Designing a nanobody against a Pallidibacillus metal-sulfur cluster assembly factor

The target is a metal-sulfur cluster assembly factor from Pallidibacillus: MTIEDKIYEELKFVFDPEFGVSIVDLGYIYQLHVDEQYNVKITMTCISESVQIQDWLKSGVEFAVASVDGIKSVTVELVSEPKWNPSMMKKSIKNELIGIKEK

The starting nanobody, numbered sequentially rather than by an antibody scheme, is: QVQLQESGGGLVQPGGSLRLSCAASGLPFFMYSPSWYRQAPGKERELVATTNAYTGKTQYADSVKGRFTISRDNAKNTVSLQMNSLKPEDTAVYYCNLQPAKPGSLEEYWGQGTQVTVSS

Folding the sequences together gives this model.
């Protein structure tokens, strides 16, 4: 497994607190880059406009990536472009969320 | 007003099971890493189980691994401890603890404790 693969596996554990779904499955991770010195940059988005939830998600990503052995630093950039939309979600999760909303 | 309500303690025979529950109100529960601690008479309080607020990953004391399971339900603002294969050595007051996942802006909270007694 590459270092990028290990980072991605950890990111799967980070959940959006409003939906209770992994941020990977929600399509929040736009870009993951690891340089030669093991400094990590992640570009991501989220659905919520709440600063509290945005800060929470950035901290959760930082925590998850830092747990991978060999990482020197983590930078998380939250972006609004490209704008998140439901087609970015994993198909099975999109169907699940629609069903929960109808209840 | 922050409240923690522990329940599920009691008297049980060796080999039995109990499920502890801690219900929280008046706080943003998802922002805390909940833990269970225990303290037996004459001993220091020890960590039993914890789950990480960001990832849900769990850690256990060696003495309870494979027998105890911590779980949390953010929708109900609860954390639970399923205790199986109980031994007399598990006899203690069990405390719910909520530690802020991010330092600085939030306070740590403790429950009042619930007694677990494992005895013939």
């Amino acid at each position: 497994m590459t270092i990028e693969d290990k980072i991605y596996e950890e990111l799967k554990f980070v959940f959006d607190p409003e939906f209770g779904v992994s941020i990977v499955d929600l399509g929040y991770i736009y870009q993951l880059h690891v340089d030669e010195q093991y400094n990590v940059k992640i570009t991501m988005t989220c659905i919520s406009e709440s600063v509290q939830i945005q800060d929470w998600l950035k901290s959760g990503v930082e925590f998850a990536v830092a747990s991978v052995d060999g990482i020197k630093s983590v930078t998380v950039e939250l972006v609004s472009e490209p704008k998140w939309n439901p087609s970015m979600m994993k198909k099975s999760i999109k169907n699940e969320l629609i069903g929960i909303k109808e209840k | 007003q922050v409240q923690l309500q522990e329940s599920g303690g009691g008297l049980v025979q060796p080999g039995g099971s109990l499920r502890l529950s801690c219900a929280a109100s008046g706080l943003p529960f998802f922002m805390y890493s909940p833990s269970w601690y225990r303290q037996a008479p004459g001993k220091e309080r020890e960590l039993v189980a914890t789950t990480n607020a960001y990832t849900g990953k769990t850690q256990y004391a060696d003495s309870v691994k494979g027998r105890f399971t911590i779980s949390r339900d953010n929708a109900k603002n609860t954390v639970s401890l399923q205790m199986n294969s109980l031994k007399p050595e598990d006899t203690a007051v069990y405390y719910c603890n909520l530690q802020p996942a991010k330092p600085g802006s939030l306070e740590e909270y403790w429950g009042q404790g619930t007694q677990v007694t494992v005895s013939s």

All structures and binding effects here are computed, so experiments might show something different.

What does P28->I/P103->K do to the starting nanobody? It is predicted to strengthen binding greatly, and this candidate becomes the best design so far. In CDR1, P28 has no lasting contact with the target, while I28 just grazes target Q52. Position 103 in CDR3 makes no stable contact before or after. Replacing prolines frees the backbone and may let the loops settle better, but neither substitution can be credited separately.

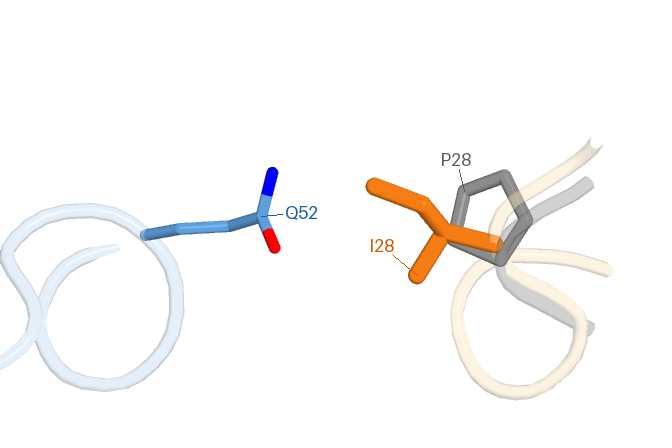
P28->I is shown near target Q52, with the old side chain in gray, the new one in orange and the target in blue. Dashes in these pictures mark polar contacts in a single prediction; a bond that most other predictions lack is treated as absent in the text.

How does Y54->D in CDR2 fare? It is predicted to weaken binding sharply and is dropped. The binder's Y54 lies against target W56, S59, G60 and F63, and its backbone hydrogen bonds to that of target F15. With aspartate there, the nanobody cannot be placed reliably. A short, charged side chain is probably a poor replacement for a ring covering this largely nonpolar helix face.

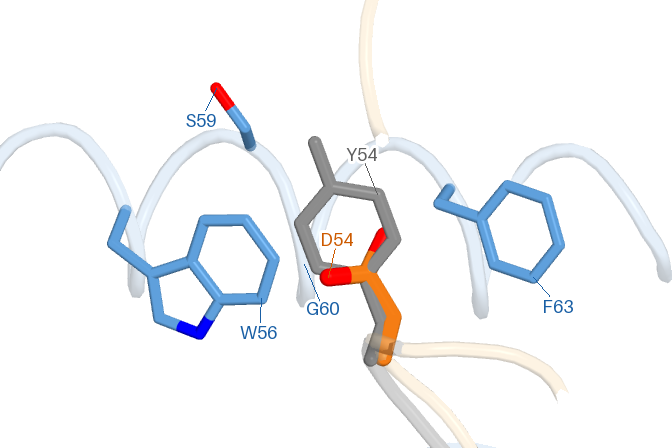
Y54->D is overlaid on the earlier pose beside target W56, S59, G60 and F63.

What about Y54->F/K57->T, both in CDR2? The pair is predicted to weaken binding greatly, leaving no dependable model of the complex. Phenylalanine keeps the ring of Y54 but lacks its hydroxyl. Threonine lacks the charge and reach of K57, which forms a salt bridge with target E10 and rests against target F13. Either loss could be responsible, so this does not establish that the hydroxyl is needed.

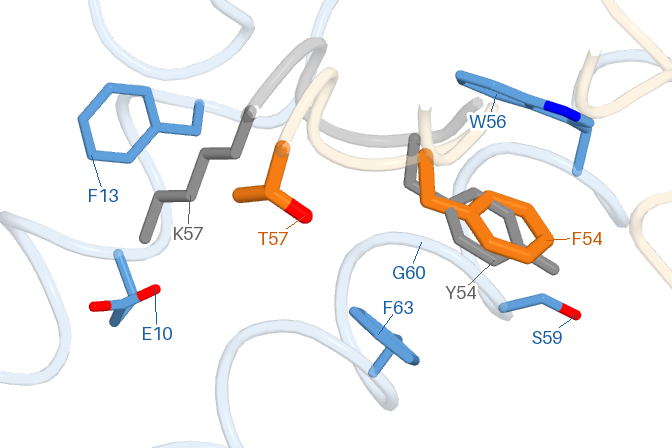
Y54->F/K57->T is shown with target E10, F13, W56, S59, G60 and F63.

What happens with F30->W/S33->N in CDR1? This candidate is predicted to strengthen binding, and both substitutions are carried forward. The binder's W30 sits against target P17, I53 and W56, just as F30 does before the change, and neither serine nor asparagine at 33 holds a target contact. The larger ring might cover the hydrophobic patch better, or asparagine might shape the loop, but the contacts do not settle the matter.

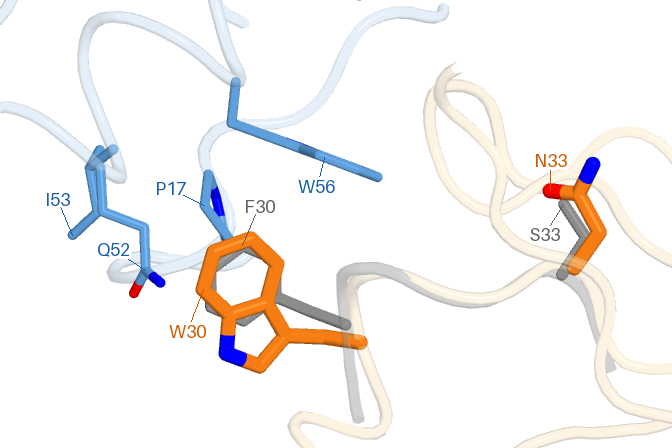
F30->W/S33->N is shown with target P17, Q52, I53 and W56.

How does CDR2 respond to N52->R/K57->W? Binding is predicted to weaken severely, and the pair is set aside. In the best design so far, N52 leans on target F63 while K57 meets target E10 and F13. The candidate's own placement is uncertain. Tryptophan cannot keep the salt bridge, and arginine brings length and charge to a spot held by a compact neutral residue, so both are plausible culprits.

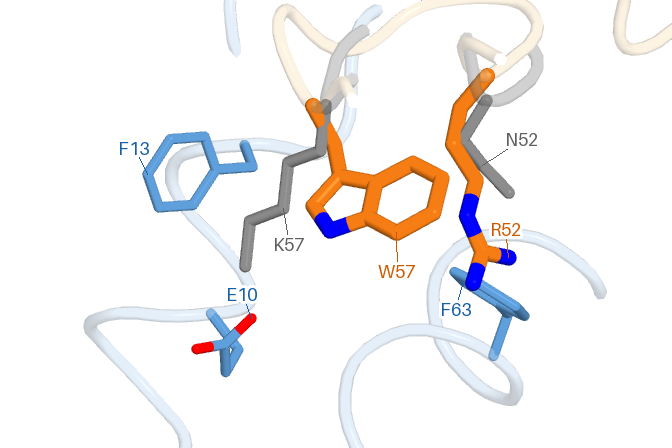
N52->R/K57->W is superimposed on the earlier pose near target E10, F13 and F63.

What does I28->Y do in CDR1? On its own, it is predicted to weaken binding greatly, so isoleucine stays. I28 only brushes target Q52, yet with tyrosine no convincing bound arrangement emerges. Losing so light a contact hardly explains the result. The large ring may crowd the edge of the interface or disturb the loop that carries the binder's W30 and M31.

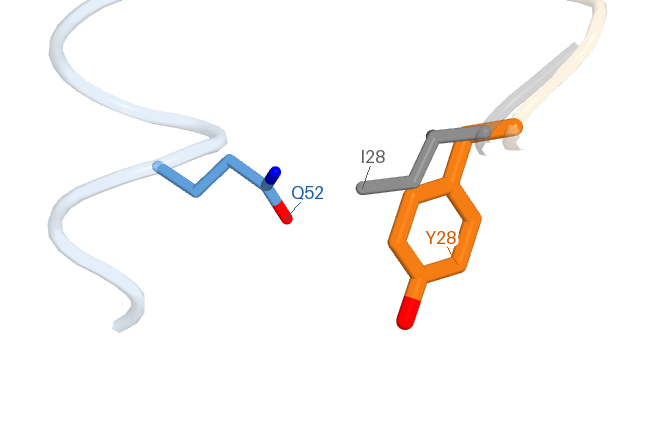
I28->Y is shown next to target Q52.

Where does N52->L/T55->S in CDR2 lead? It is predicted to weaken binding by a wide margin and is not kept. The binder's N52 and T55 both touch target F63, and T55 also reaches target F13, but their replacements cannot be positioned with confidence. Leucine gives up an amide that could help organize the loop, and serine gives up a methyl group suited to aromatic neighbors. Their effects cannot be separated here.

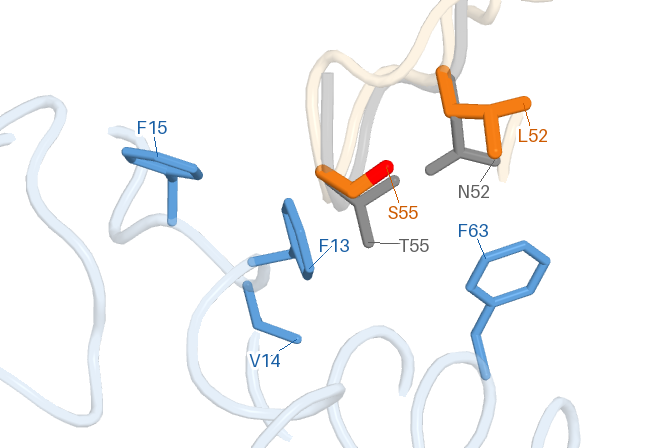
N52->L/T55->S is overlaid on the earlier pose with target F13, V14, F15 and F63.

What is the effect of Y54->R in CDR2? It is predicted to weaken binding drastically, and the binding mode becomes unclear. Arginine is long and can stack on aromatic rings, but it apparently cannot replace tyrosine across target W56, S59, G60 and F63. With both charges now disfavored as single substitutions, the likely preference is for a neutral, flat side chain lying over the space that target G60 leaves open.

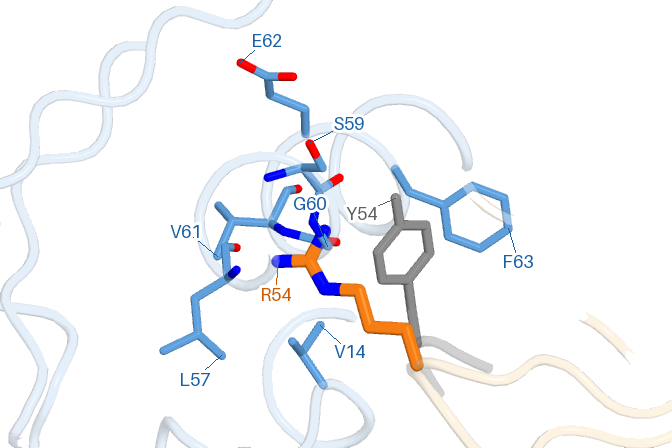
Y54->R is placed on the earlier pose among target residues including V14, S59, G60 and F63.

How does E107->G in CDR3 turn out? It is predicted to strengthen binding and joins the best design so far. Neither glutamate nor glycine at this position keeps any contact with the target, so direct interactions do not explain the gain. Glycine may allow a more favorable loop shape, or removing a negative charge may suit a target surface that includes the acidic E10 and D55.

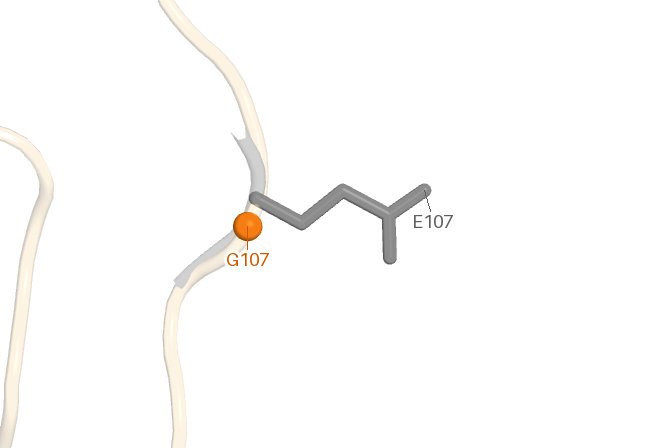
E107->G is shown with no target residue near enough to be drawn.

What comes of T55->M/K102->T, spanning CDR2 and CDR3? The pair is predicted to weaken binding greatly and is discarded, with no trustworthy structure to inspect. Methionine may be too long for the place T55 occupies against target F13 and F63. The binder's K102, which hydrogen bonds to target S59 in the starting design, by now forms a salt bridge with target D55. Threonine cannot supply that charge, so either change could matter.

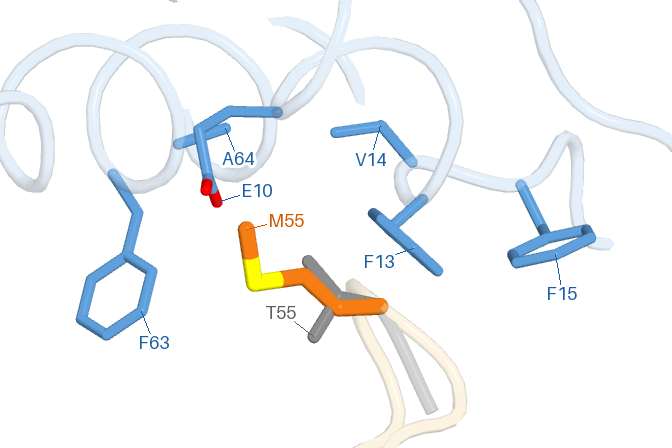
T55->M is shown among target residues including F13, V14, F15 and F63.

What does A101->Y bring to CDR3? It is predicted to weaken binding sharply, and alanine is retained. The methyl group of A101 sits against target W56, which is also contacted by the binder's W30, M31, A53 and Y54. The tyrosine version finds no well-defined position on the target. Although pairing aromatic rings is often favorable, there is probably too little room for another around this tryptophan.

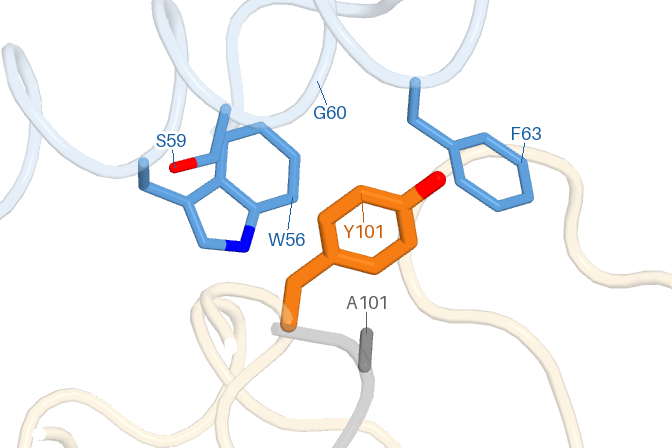
A101->Y is shown with target W56, S59, G60 and F63.

How does I28->L/K57->W compare with the best design so far? It is predicted to weaken binding severely, and its contacts cannot be read reliably. Leucine shifts the branching of a CDR1 side chain that only skims target Q52, while tryptophan removes the CDR2 charge that pairs with target E10. K57->W has now appeared in two poor candidates, which casts suspicion on it, though neither tests it alone.

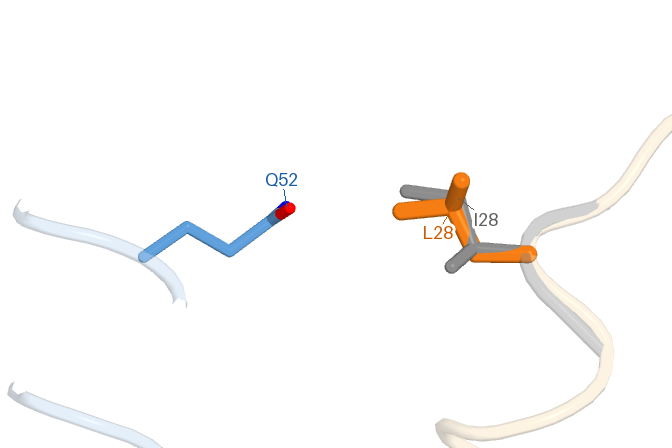
I28->L is superimposed on the earlier pose beside target Q52.

What happens when Y54->V/K102->Y changes CDR2 and CDR3 together? Binding is predicted to weaken greatly, and the geometry of the complex is left in doubt. Valine is hydrophobic but probably too short to span target W56 through F63 as Y54 does. Tyrosine at 102, meanwhile, cannot form a salt bridge with target D55. Either loss might be enough, and neither substitution is kept.

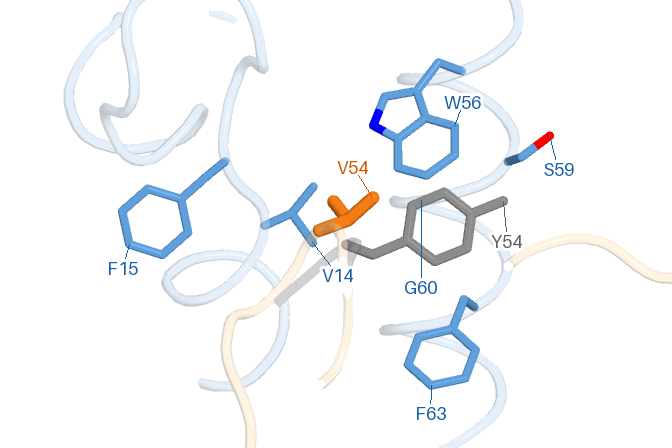
Y54->V is overlaid on the earlier pose with target V14, F15, W56, S59, G60 and F63.

And I28->T/N52->R, in CDR1 and CDR2? This candidate is predicted to weaken binding drastically and has no settled orientation on the target. Threonine keeps the branched shape of I28 near target Q52 but is smaller and more polar. Arginine again replaces the compact N52 beside target F63. Crowding at 52 would fit both candidates containing that arginine, although each carries another substitution.

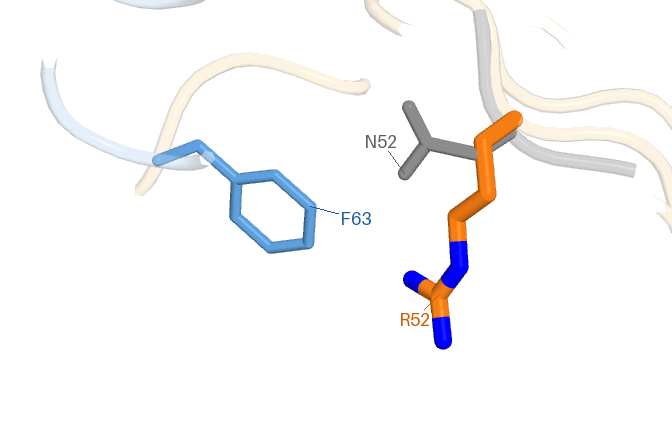
N52->R is shown beside target F63.

What does M31->V/A101->V do across CDR1 and CDR3? It is predicted to weaken binding by a large amount and is rejected. Both original residues press against target W56, whereas the valines cannot be located with any certainty. Valine is shorter and stiffer than methionine but bulkier than alanine, so it could leave a gap at one position or a clash at the other. Simply staying hydrophobic seems insufficient here.

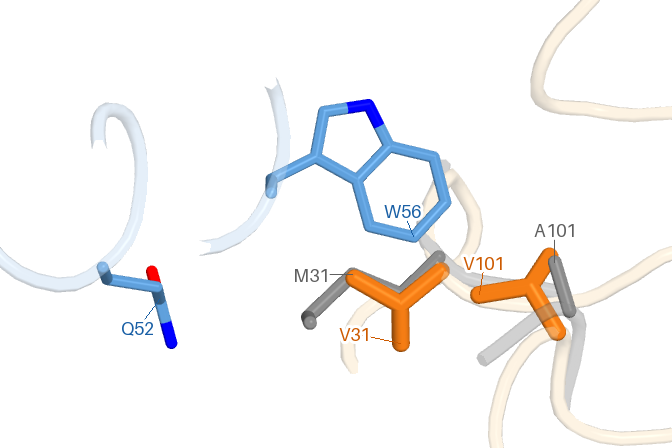
M31->V/A101->V is placed on the earlier pose near target Q52 and W56.

How does I28->V/Y54->N fare in CDR1 and CDR2? It is predicted to weaken binding greatly, with no credible complex to examine. Valine trims the side chain that grazes target Q52, and asparagine puts a small polar amide in place of the ring against target W56, S59, G60 and F63. The other results at 54 make the missing ring the likelier cause, but valine may contribute.

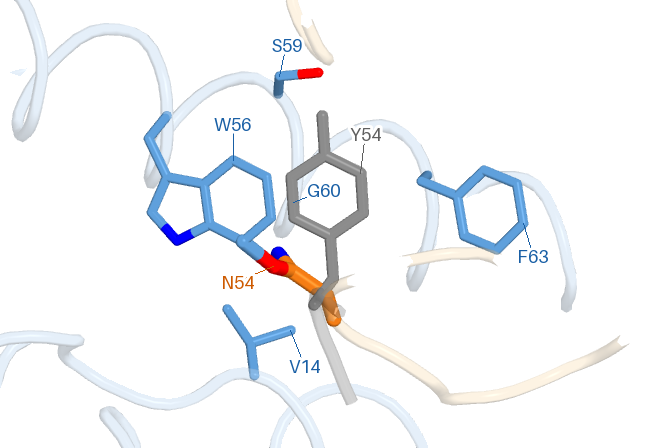
Y54->N is shown with target V14, W56, S59, G60 and F63.

What follows from Y54->D/K102->R in CDR2 and CDR3? The pair is predicted to weaken binding sharply, and the nanobody's position is again unresolved. Arginine could in principle preserve the salt bridge from K102 to target D55. However, Y54->D removes the ring from the target helix and is already very costly alone in an earlier design, so this candidate says little about arginine at 102.

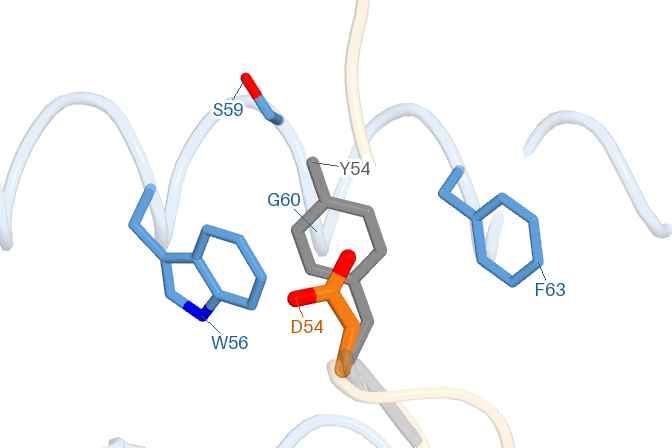
Y54->D is superimposed on the earlier pose against target W56, S59, G60 and F63.

What does N52->Y do by itself in CDR2? It is predicted to weaken binding severely, so asparagine stays. N52 contacts target F63, and a tyrosine might seem a natural partner for that ring, but no reliable bound structure results. Together with the arginine and leucine candidates, this suggests that the position depends on the compact shape of asparagine, its hydrogen bonding ability, or both.

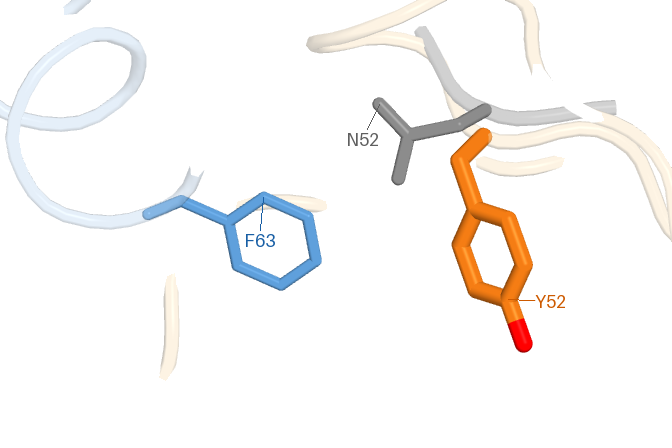
N52->Y is shown next to target F63.

What happens when W30->F restores the original residue in CDR1? Predicted binding is essentially unchanged, and the best design so far keeps W30. Both rings rest on target P17, I53 and W56, so this patch appears to accept either. That hints that S33->N contributes to the earlier paired gain, although it is never tested alone and the design has since acquired E107->G.

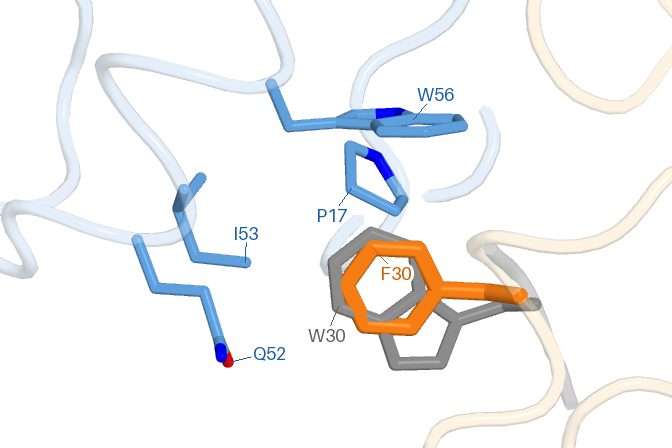
W30->F is shown with target P17, Q52, I53 and W56.

The best design overall carries P28->I/F30->W/S33->N/P103->K/E107->G. It has a confidently modelled interface and is predicted to bind far more strongly than the starting nanobody.

Its sequence is: QVQLQESGGGLVQPGGSLRLSCAASGLIFWMYNPSWYRQAPGKERELVATTNAYTGKTQYADSVKGRFTISRDNAKNTVSLQMNSLKPEDTAVYYCNLQPAKKGSLGEYWGQGTQVTVSS

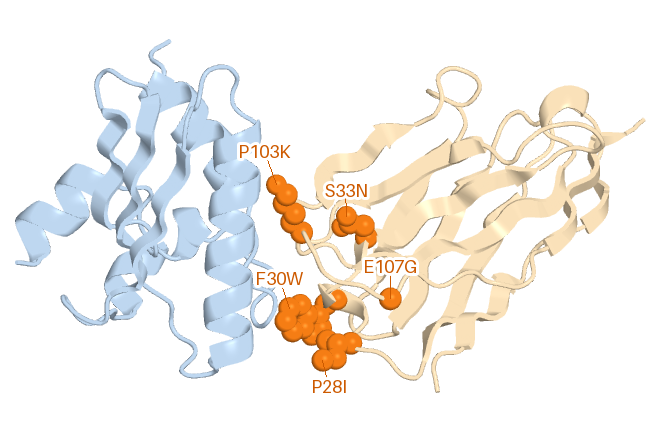
The whole final complex is shown with the target in pale blue, the binder in pale orange and the side chains that differ from the start as orange spheres.

For this target, the predictions favor a binder that fits closely around the target's W56, F63 and F13. The binder's W30, M31, A53, Y54 and A101 gather around target W56. Position 30 can be tryptophan or phenylalanine, 101 does best as a small alanine, and methionine is the safest choice at 31, while A53 is untested. Tyrosine is favored at 54, where its ring covers the helix at target G60 and its backbone bonds to target F15. The compact N52 and T55 complete the fit against target F63, with T55 also meeting target F13.

The predictions also favor keeping the binder's K57 and K102 opposite target E10 and D55, although these lysines are only ever changed alongside another residue. They argue against a charge or a short side chain at 54, and against a bulky ring at 28, 52 or 101. Every predicted gain preserves the central contacts and includes a change at a loop position with little or no target contact, so the favored approach is to keep that core intact and explore the loops around it.